# Reshaping a minibinder against a helix-turn-helix DNA binding domain protein

The starting design was a helical minibinder of 66 residues, set against a helix-turn-helix DNA binding domain protein.

Target: MLRDLIQHAGGLGAGVHFAPIHDEPDLLGYFLPNRRIIVVKLGLTSAQSRWVLAHECGHAFYHHRCSGMSANDAAERQANAYAARLLIDPREYARLEAINPDQHWLADEFGISVDGIFAYEAYCLTRLRGVTYTDARMGINQWAHRSVPA

Starting binder: MSEKAKRRVKVLIKRMPQAVELIEYLFDRLVSGDGEYAEEIIESMEGAAKNLRENAEELKQVLKNA

This is the structural model for those sequences.
């Protein structure tokens, strides 16, 4: 729920503001590290607003010094992993993925942006030891969830 | 009702409260604000309301086909 995410940001010492972003049409949100303010673009869907807010909470959690258009790749990966862990219960993901691994279907089942599923699979899962055995339809159990630092 | 339909109902029931929550947040901004971004807030509320209406229409259709 959006209210829970706003409270979560407050626990990180960050304020949350919904505001227009006119000068950067592709920018959906940003984090101001000196003031510790998260800005989420007005006009997004609820699912997109929650994804963007969770992503910016990642920048706040890691104390990143830049975000938005000029953020570096490592900082963006950390923020995406943080957001995906915040929005996606690993137990529910494992249960639902076993039914249907389609990413758009999973996003619908979670009620989130598909970007959340992309990030979860890219950054919160690890292929177990890089091993696929020939016995061999071990696909479902090849992934392990990464721990998120406290 | 089919298992596919049951899952779709669960998804829609989960999504609709989230849209309502966004609308409530934006309404609180209008009521407690000083008019800052009022037009953009109203437009965002209209978009969220459209999404909520679309979810409700799909839910009605899924239940009719049950």
């Amino acid at each position: 729920m959006l209210r829970d995410l706003i409270q979560h940001a407050g626990g990180l010492g960050a304020g949350v503001h919904f505001a227009p972003i006119h000068d950067e049409p592709d920018l959906l949100g940003y984090f101001l590290p000196n003031r510790r303010i998260i800005v989420v673009k007005l006009g997004l869907t609820s699912a997109q607003s929650r994804w963007v807010l969770a992503h910016e909470c990642g920048h706040a959690f890691y104390h990143h010094r830049c975000s938005g258009m000029s953020a570096n790749d490592a900082a963006e990966r950390q923020a995406n992993a943080y957001a995906a862990r915040l929005l996606i219960d690993p137990r529910e993901y494992a249960r639902l993925e076993a039914i249907n691994p389609d990413q758009h279907w999973l996003a619908d089942e979670f009620g989130i942006s598909v970007d959340g599923i992309f990030a979860y699979e890219a950054y919160c899962l690890t292929r177990l030891r890089g091993v696929t055995y020939t016995d061999a339809r071990m696909g479902i159990n090849q992934w392990a969830h990464r721990s998120v630092p406290a | 009702m089919s298992e596919k339909a049951k899952r779709r109902v669960k998804v829609l029931i989960k999504r609709m409260p989230q849209a309502v929550e966004l609308i409530e947040y934006l309404f609180d901004r209008l009521v407690s604000g000083d008019g800052e971004y009022a037009e953009e807030i109203i437009e965002s509320m209209e978009g969220a309301a459209k999404n909520l209406r679309e979810n409700a229409e799909e839910l009605k259709q899924v239940l009719k086909n049950a």

All structures and outcomes here came from comparing computer predictions, and none was measured.

The binder's first helix made most of the contacts. Its Arg7, Arg8, Val11 and Arg15 faced a largely acidic target patch of Trp105, Asp108 and Glu109. Further along, its Glu21 met the target's N-terminus, and its Tyr25 lay against target Leu2, Ile6 and Phe18. The binder's loop and second helix reached target Ala19, Pro20, Leu42 and Gly43. Each mutant was built on the best design so far and compared with it.

1. Leu22Ile/Tyr37Gln altered a first-helix leucine resting on target Ser46 and a loop tyrosine covering target Ala19 and Pro20. The pair seemed to hurt predicted binding badly, and no reliable pose emerged. Losing the ring or branching the helical side chain near the backbone could each have been responsible.

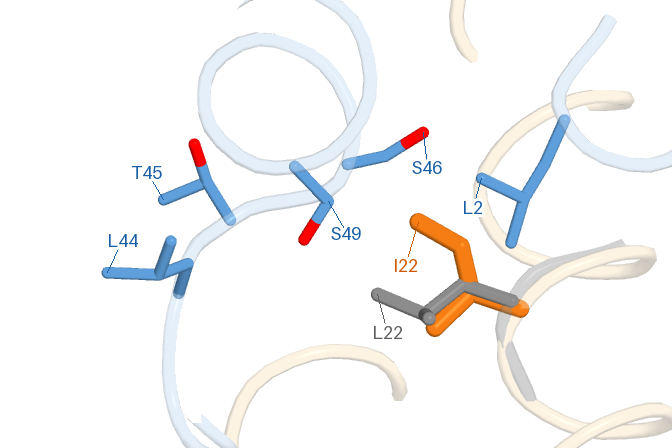
Leu22Ile overlaid on the earlier pose near target Ser46 and Ser49, with the old side chain gray, the new one orange and target residues blue. Only one of the repeated predictions is pictured each time, with dashes for its possible hydrogen bonds; the description keeps to bonds found in a majority of the models.

2. Val11Glu/Ala19Ser changed two first-helix residues: a valine against target Asp108 and Glu109, and an alanine grazing target Ser46. The predicted result was a loss in binding, with the binder's placement uncertain. Repulsion between the new glutamate and the acidic patch was plausible, though the serine may have contributed.

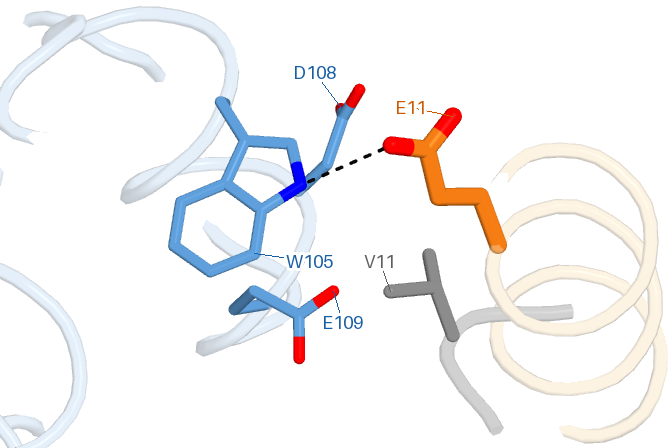
Val11Glu beside target Trp105, Asp108 and Glu109.

3. Glu21Leu replaced a glutamate that touched target Met1 and Leu2 and hydrogen-bonded to the backbone of Leu2 and Arg3. This mutant was predicted to bind far worse and found no convincing position. A carboxylate can accept hydrogen bonds from exposed backbone amides where a helix begins, and leucine's inability to do so probably mattered.

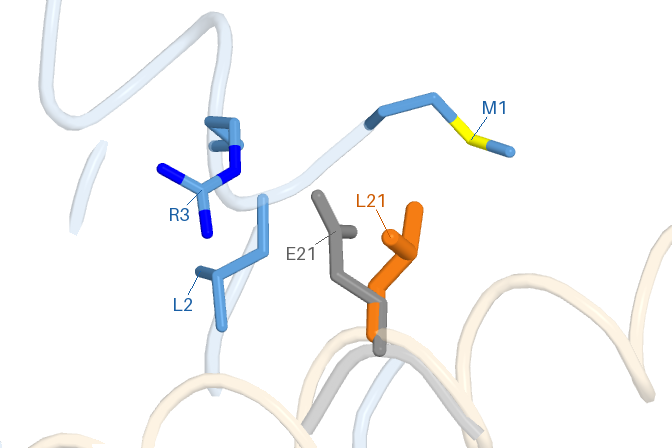
Glu21Leu with target Met1, Leu2 and Arg3.

4. Arg7Met, early in the first helix, swapped out an arginine lying against target Trp105 and Glu109. The change seemed to do little to predicted binding and was not kept. Methionine touched target Ile99 and Trp105, perhaps trading the contact with the acid for comparable nonpolar packing.

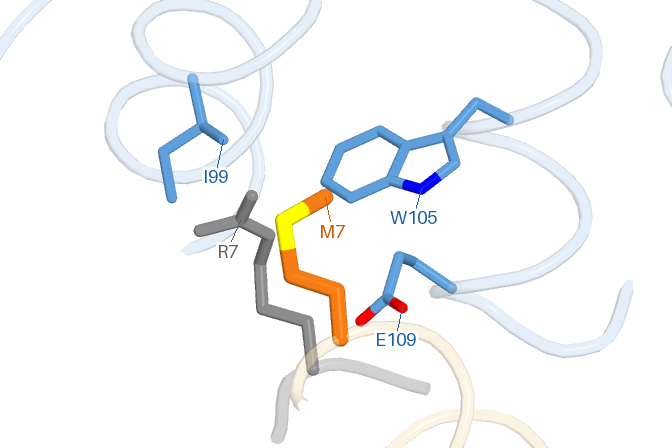
Arg7Met with target Ile99, Trp105 and Glu109.

5. Pro17Val removed a first-helix proline that only brushed target Met1. Computed binding showed a gain over the start, and the change was carried forward. Valine made no consistent target contact, and binder Arg7 loosened from target Trp105, so the contacts did not explain the gain. Restoring a backbone amide may have steadied the helix.

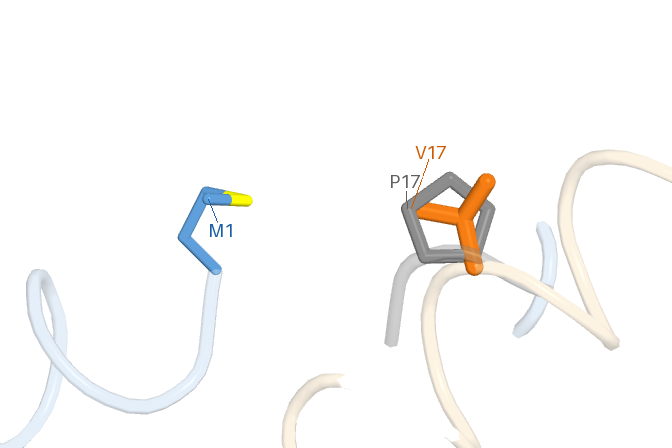
Pro17Val near target Met1.

6. Val11Gln put a longer, polar side chain where valine met target Asp108 and Glu109. The prediction was that it bound worse. Glutamine touched target Trp105 and hydrogen-bonded to Glu109, but binder Glu21 lost its packing and hydrogen bond with target Leu2. Making room for glutamine may have shifted the helix.

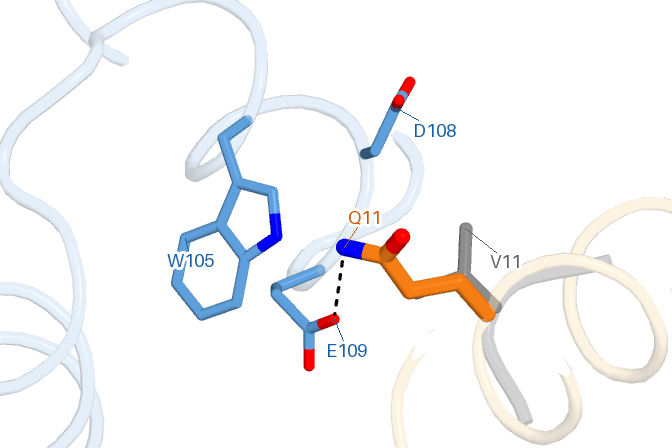
Val11Gln among target Trp105, Asp108 and Glu109.

7. Arg7Lys kept the positive charge on a residue that by now only skimmed target Trp105 and Glu109. The change appeared to hurt modelled binding greatly. Lysine grazed target Ile99 and Glu109, and binder Glu21 stopped packing against target Leu2. These small shifts did not readily explain so large a drop.

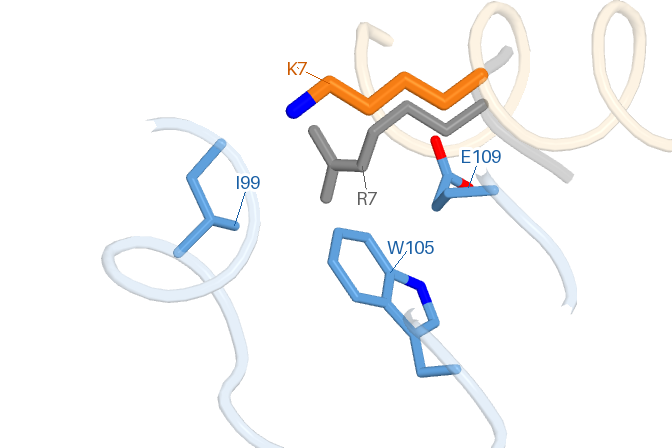
Arg7Lys near target Ile99, Trp105 and Glu109.

8. Ser44Gln lengthened a second-helix serine that hydrogen-bonded to the backbone of target Gly43. Predicted binding fell far below the best design so far. Yet glutamine kept that bond, added one to the backbone of target Leu44 and touched Leu42, as did binder Tyr37. The extra contacts left the loss unexplained, though fitting the longer side chain may have carried a cost.

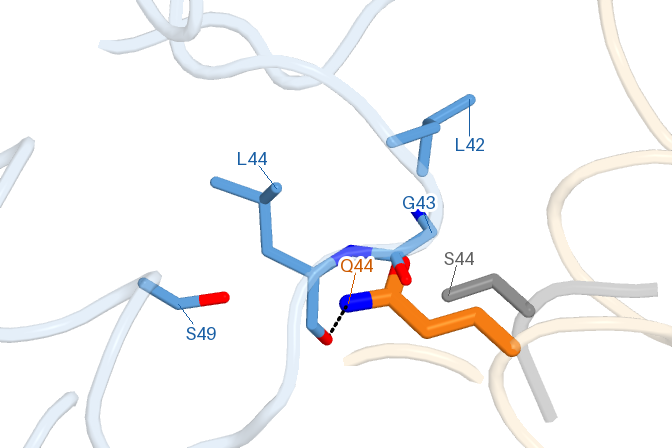
Ser44Gln against target Leu42, Gly43 and Leu44.

9. Ser44Asp placed a short acid at the same contact with target Gly43. This mutant was expected to bind much worse, and its pose was unresolved. If serine donated its hydrogen bond to a backbone carbonyl, a charged aspartate could not have stood in.

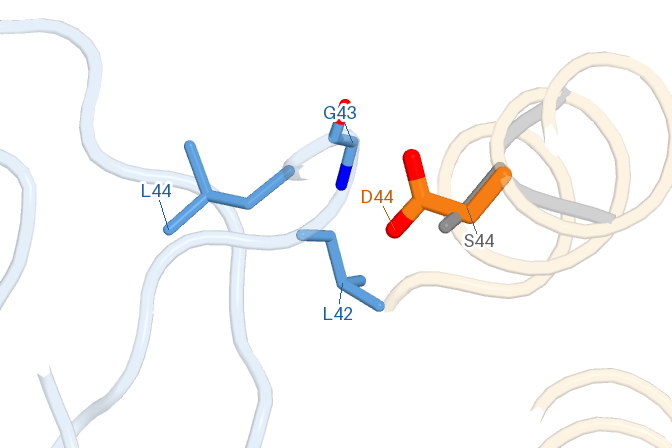
Ser44Asp overlaid on the earlier pose beside target Leu42, Gly43 and Leu44.

10. Glu21Arg reversed the charge of the residue holding target Met1 and Leu2. The change seemed very damaging to predicted binding, leaving no trustworthy arrangement. Arginine donates hydrogen bonds, which likely suited the amides at the start of the target helix poorly.

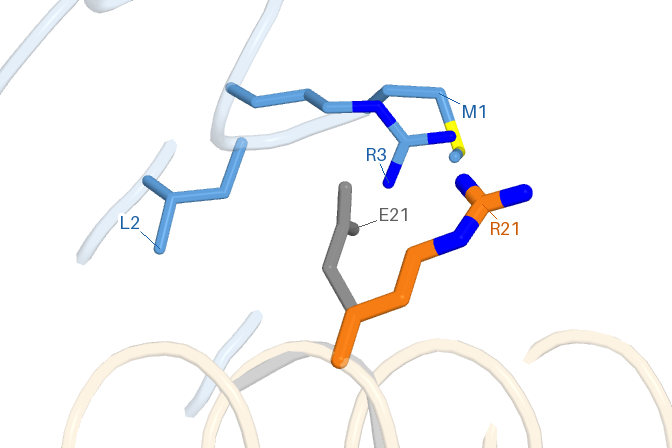
Glu21Arg overlaid on the earlier pose at target Met1, Leu2 and Arg3.

11. Tyr25Asp/Ser44Val replaced both the ring lying on target Leu2, Ile6 and Phe18 and the hydroxyl next to target Gly43. The computed result was a large loss in binding, without a dependable pose. A charge facing a hydrophobic patch, a missing hydrogen bond, or both could have caused it.

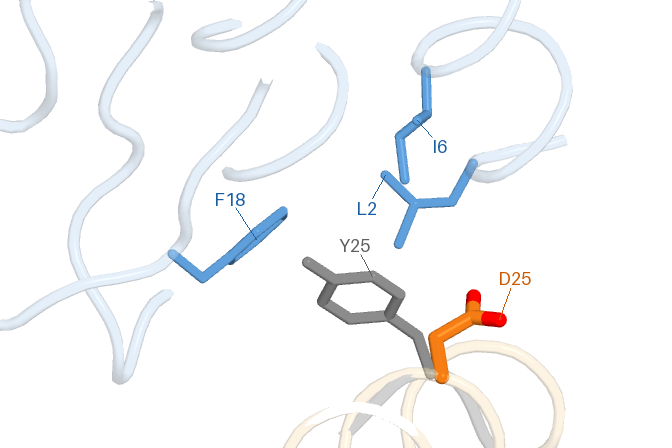
Tyr25Asp overlaid on the earlier pose by target Leu2, Ile6 and Phe18.

12. Gln18Phe changed a first-helix glutamine that leaned on target Arg50 and hydrogen-bonded through its own backbone to target Ser46. In the prediction it bound far worse and could not be placed with confidence. A rigid ring may have been too bulky for this partly polar spot.

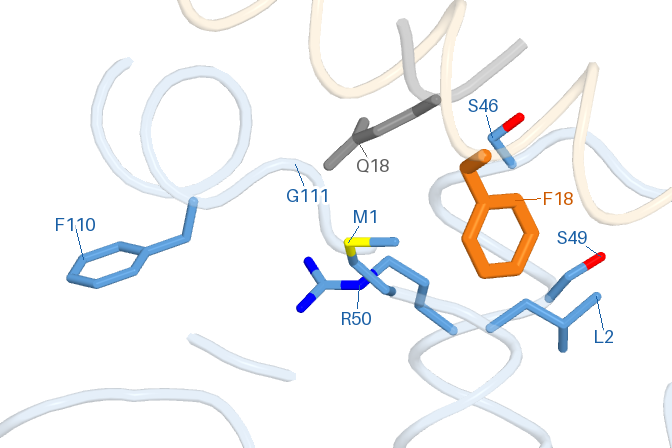
Gln18Phe among target Met1, Ser46, Arg50 and Phe110.

13. Gln18Glu/Glu40Asp added a charge beside target Arg50 and shortened a second-helix acid resting on target Pro20. Together they seemed to hurt predicted binding. Glu18 formed a salt bridge with target Arg50 and Asp40 still reached target Pro20, but binder Lys14 lost a hydrogen bond to the backbone of target Glu109. The new bridge apparently did not cover the pair's costs.

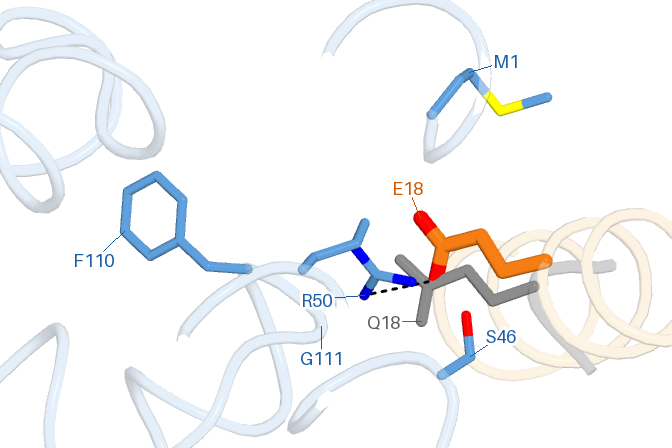
Gln18Glu with target Ser46 and Arg50.

14. Gln18Asp/Ser44Asn altered the glutamine by target Ser46 and Arg50 and the serine by target Gly43. Modelled binding came out far behind the best design so far, with no clear docking position. Aspartate may have been too short or asparagine too large, but their effects could not be separated.

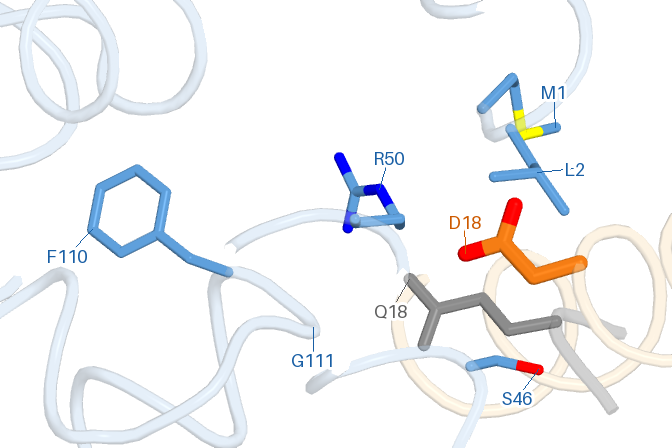
Gln18Asp near target Met1, Ser46 and Arg50.

15. Tyr37Ser removed the loop's ring from target Ala19 and Pro20. The mutant was predicted to bind much more weakly, and its placement was doubtful. Aromatic rings stack well on proline, and serine probably could not cover that surface, in keeping with the earlier mutant containing Tyr37Gln.

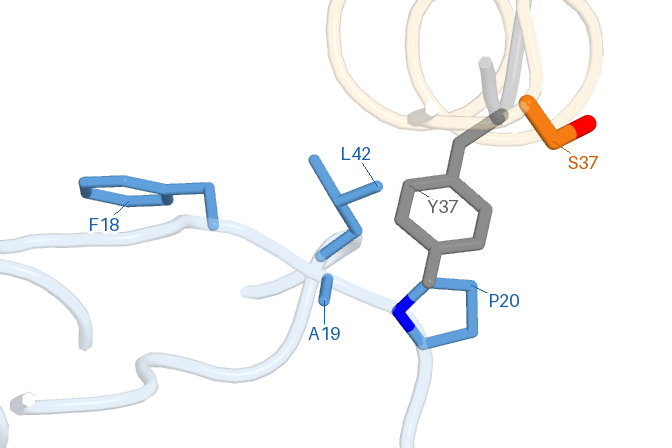
Tyr37Ser overlaid on the earlier pose near target Ala19, Pro20 and Leu42.

16. Glu21Met offered target Met1 and Leu2 an uncharged side chain of similar length to glutamate. The change appeared to cut predicted binding sharply, and no credible complex resulted. As with leucine and arginine here, the likely problem was the missing carboxylate.

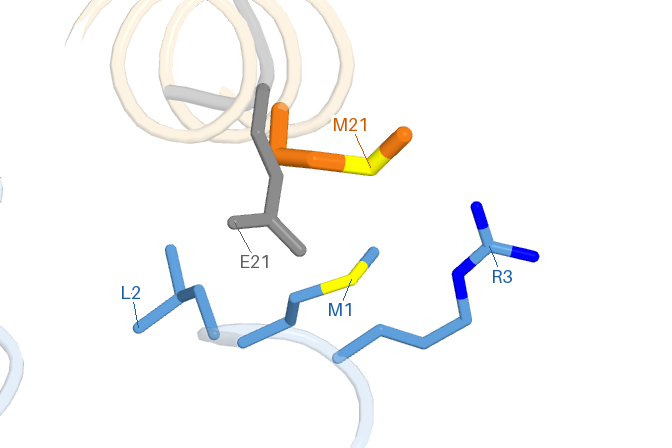
Glu21Met beside target Met1, Leu2 and Arg3.

17. Leu22Phe/Arg29Gln changed the leucine on target Ser46 and a late first-helix arginine that hydrogen-bonded to the backbone of target Phe18. The predicted result was a gain in binding, and both changes were kept. Phe22 reached target Phe18, Ser46 and Ser49, while Gln29 retained the hydrogen bond and lay against target His17 and Phe18. Binder Val17, Leu26 and Tyr37 also picked up target Met1, Phe18 and Leu42, respectively. Fuller packing around target Phe18 probably helped, though neither change could be credited alone.

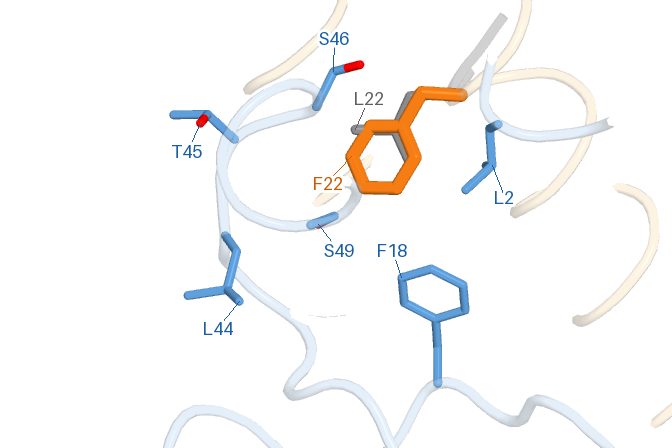
Leu22Phe among target Leu2, Phe18, Ser46 and Ser49.

18. Val11Pro replaced the first-helix valine touching target Glu109. This mutant was expected to bind far worse, and its pose was unreliable. Proline lacks the amide hydrogen a helix needs, so it may have distorted the stretch facing the acidic patch.

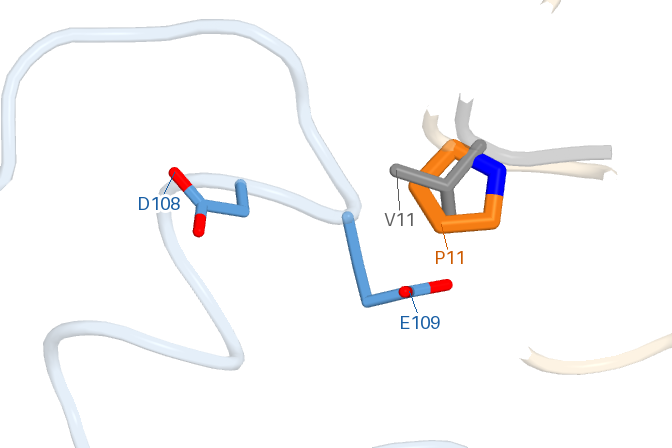
Val11Pro next to target Asp108 and Glu109.

19. Tyr25Ile put a smaller hydrophobic residue where tyrosine met target Leu2, Ile6 and Phe18. The change seemed to help predicted binding and was kept. Isoleucine held those contacts and added target Arg3, which also formed a salt bridge with binder Asp28, although binder Val17 and Tyr37 let go of target Met1 and Leu42. The compact side chain may have let the helices settle closer.

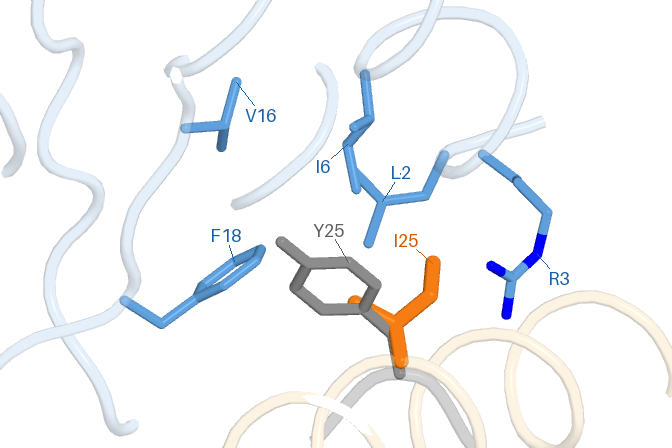
Tyr25Ile with target Leu2, Arg3, Ile6 and Phe18.

The best design overall carried Pro17Val/Leu22Phe/Tyr25Ile/Arg29Gln. It was predicted to bind far better than the start, with a confidently modelled interface.

Final binder: MSEKAKRRVKVLIKRMVQAVEFIEILFDQLVSGDGEYAEEIIESMEGAAKNLRENAEELKQVLKNA

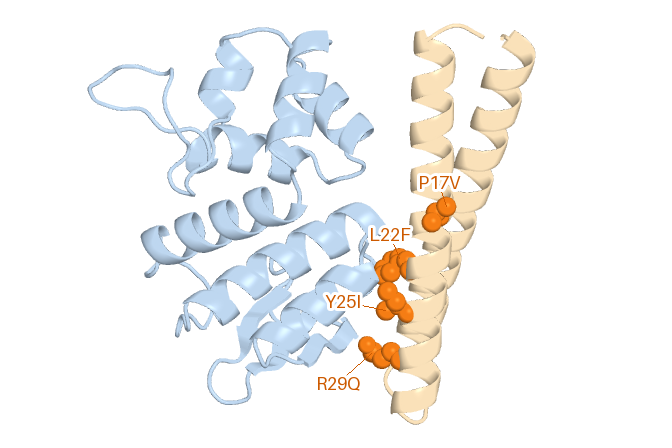
The final complex, with the target pale blue, the binder pale orange and side chains that differ from the start as orange spheres.

Against this target, the predictions favored a proline-free interface helix with hydrophobic side chains around target Leu2, Ile6 and Phe18: isoleucine at binder position 25, leucine at 26 and phenylalanine at 22, the last tested only alongside Gln29. They also favored Glu21 bonding to the target's N-terminal backbone, an aromatic Tyr37 over target Pro20, a small Ser44 by target Gly43 and a neutral Gln18 by target Arg50. At the acidic patch, compact Val11 fared best, while binder Arg8 and Arg15, never varied, formed salt bridges with target Asp108.

The predictions argued against removing the carboxylate at binder position 21 or the ring at 37, enlarging 44 or putting lysine at 7, and more tentatively against acids at 11, 18 or 25. Extra hydrogen bonds or salt bridges were not enough to improve a design, so a new contact is best judged alongside what happens to the rest of the interface.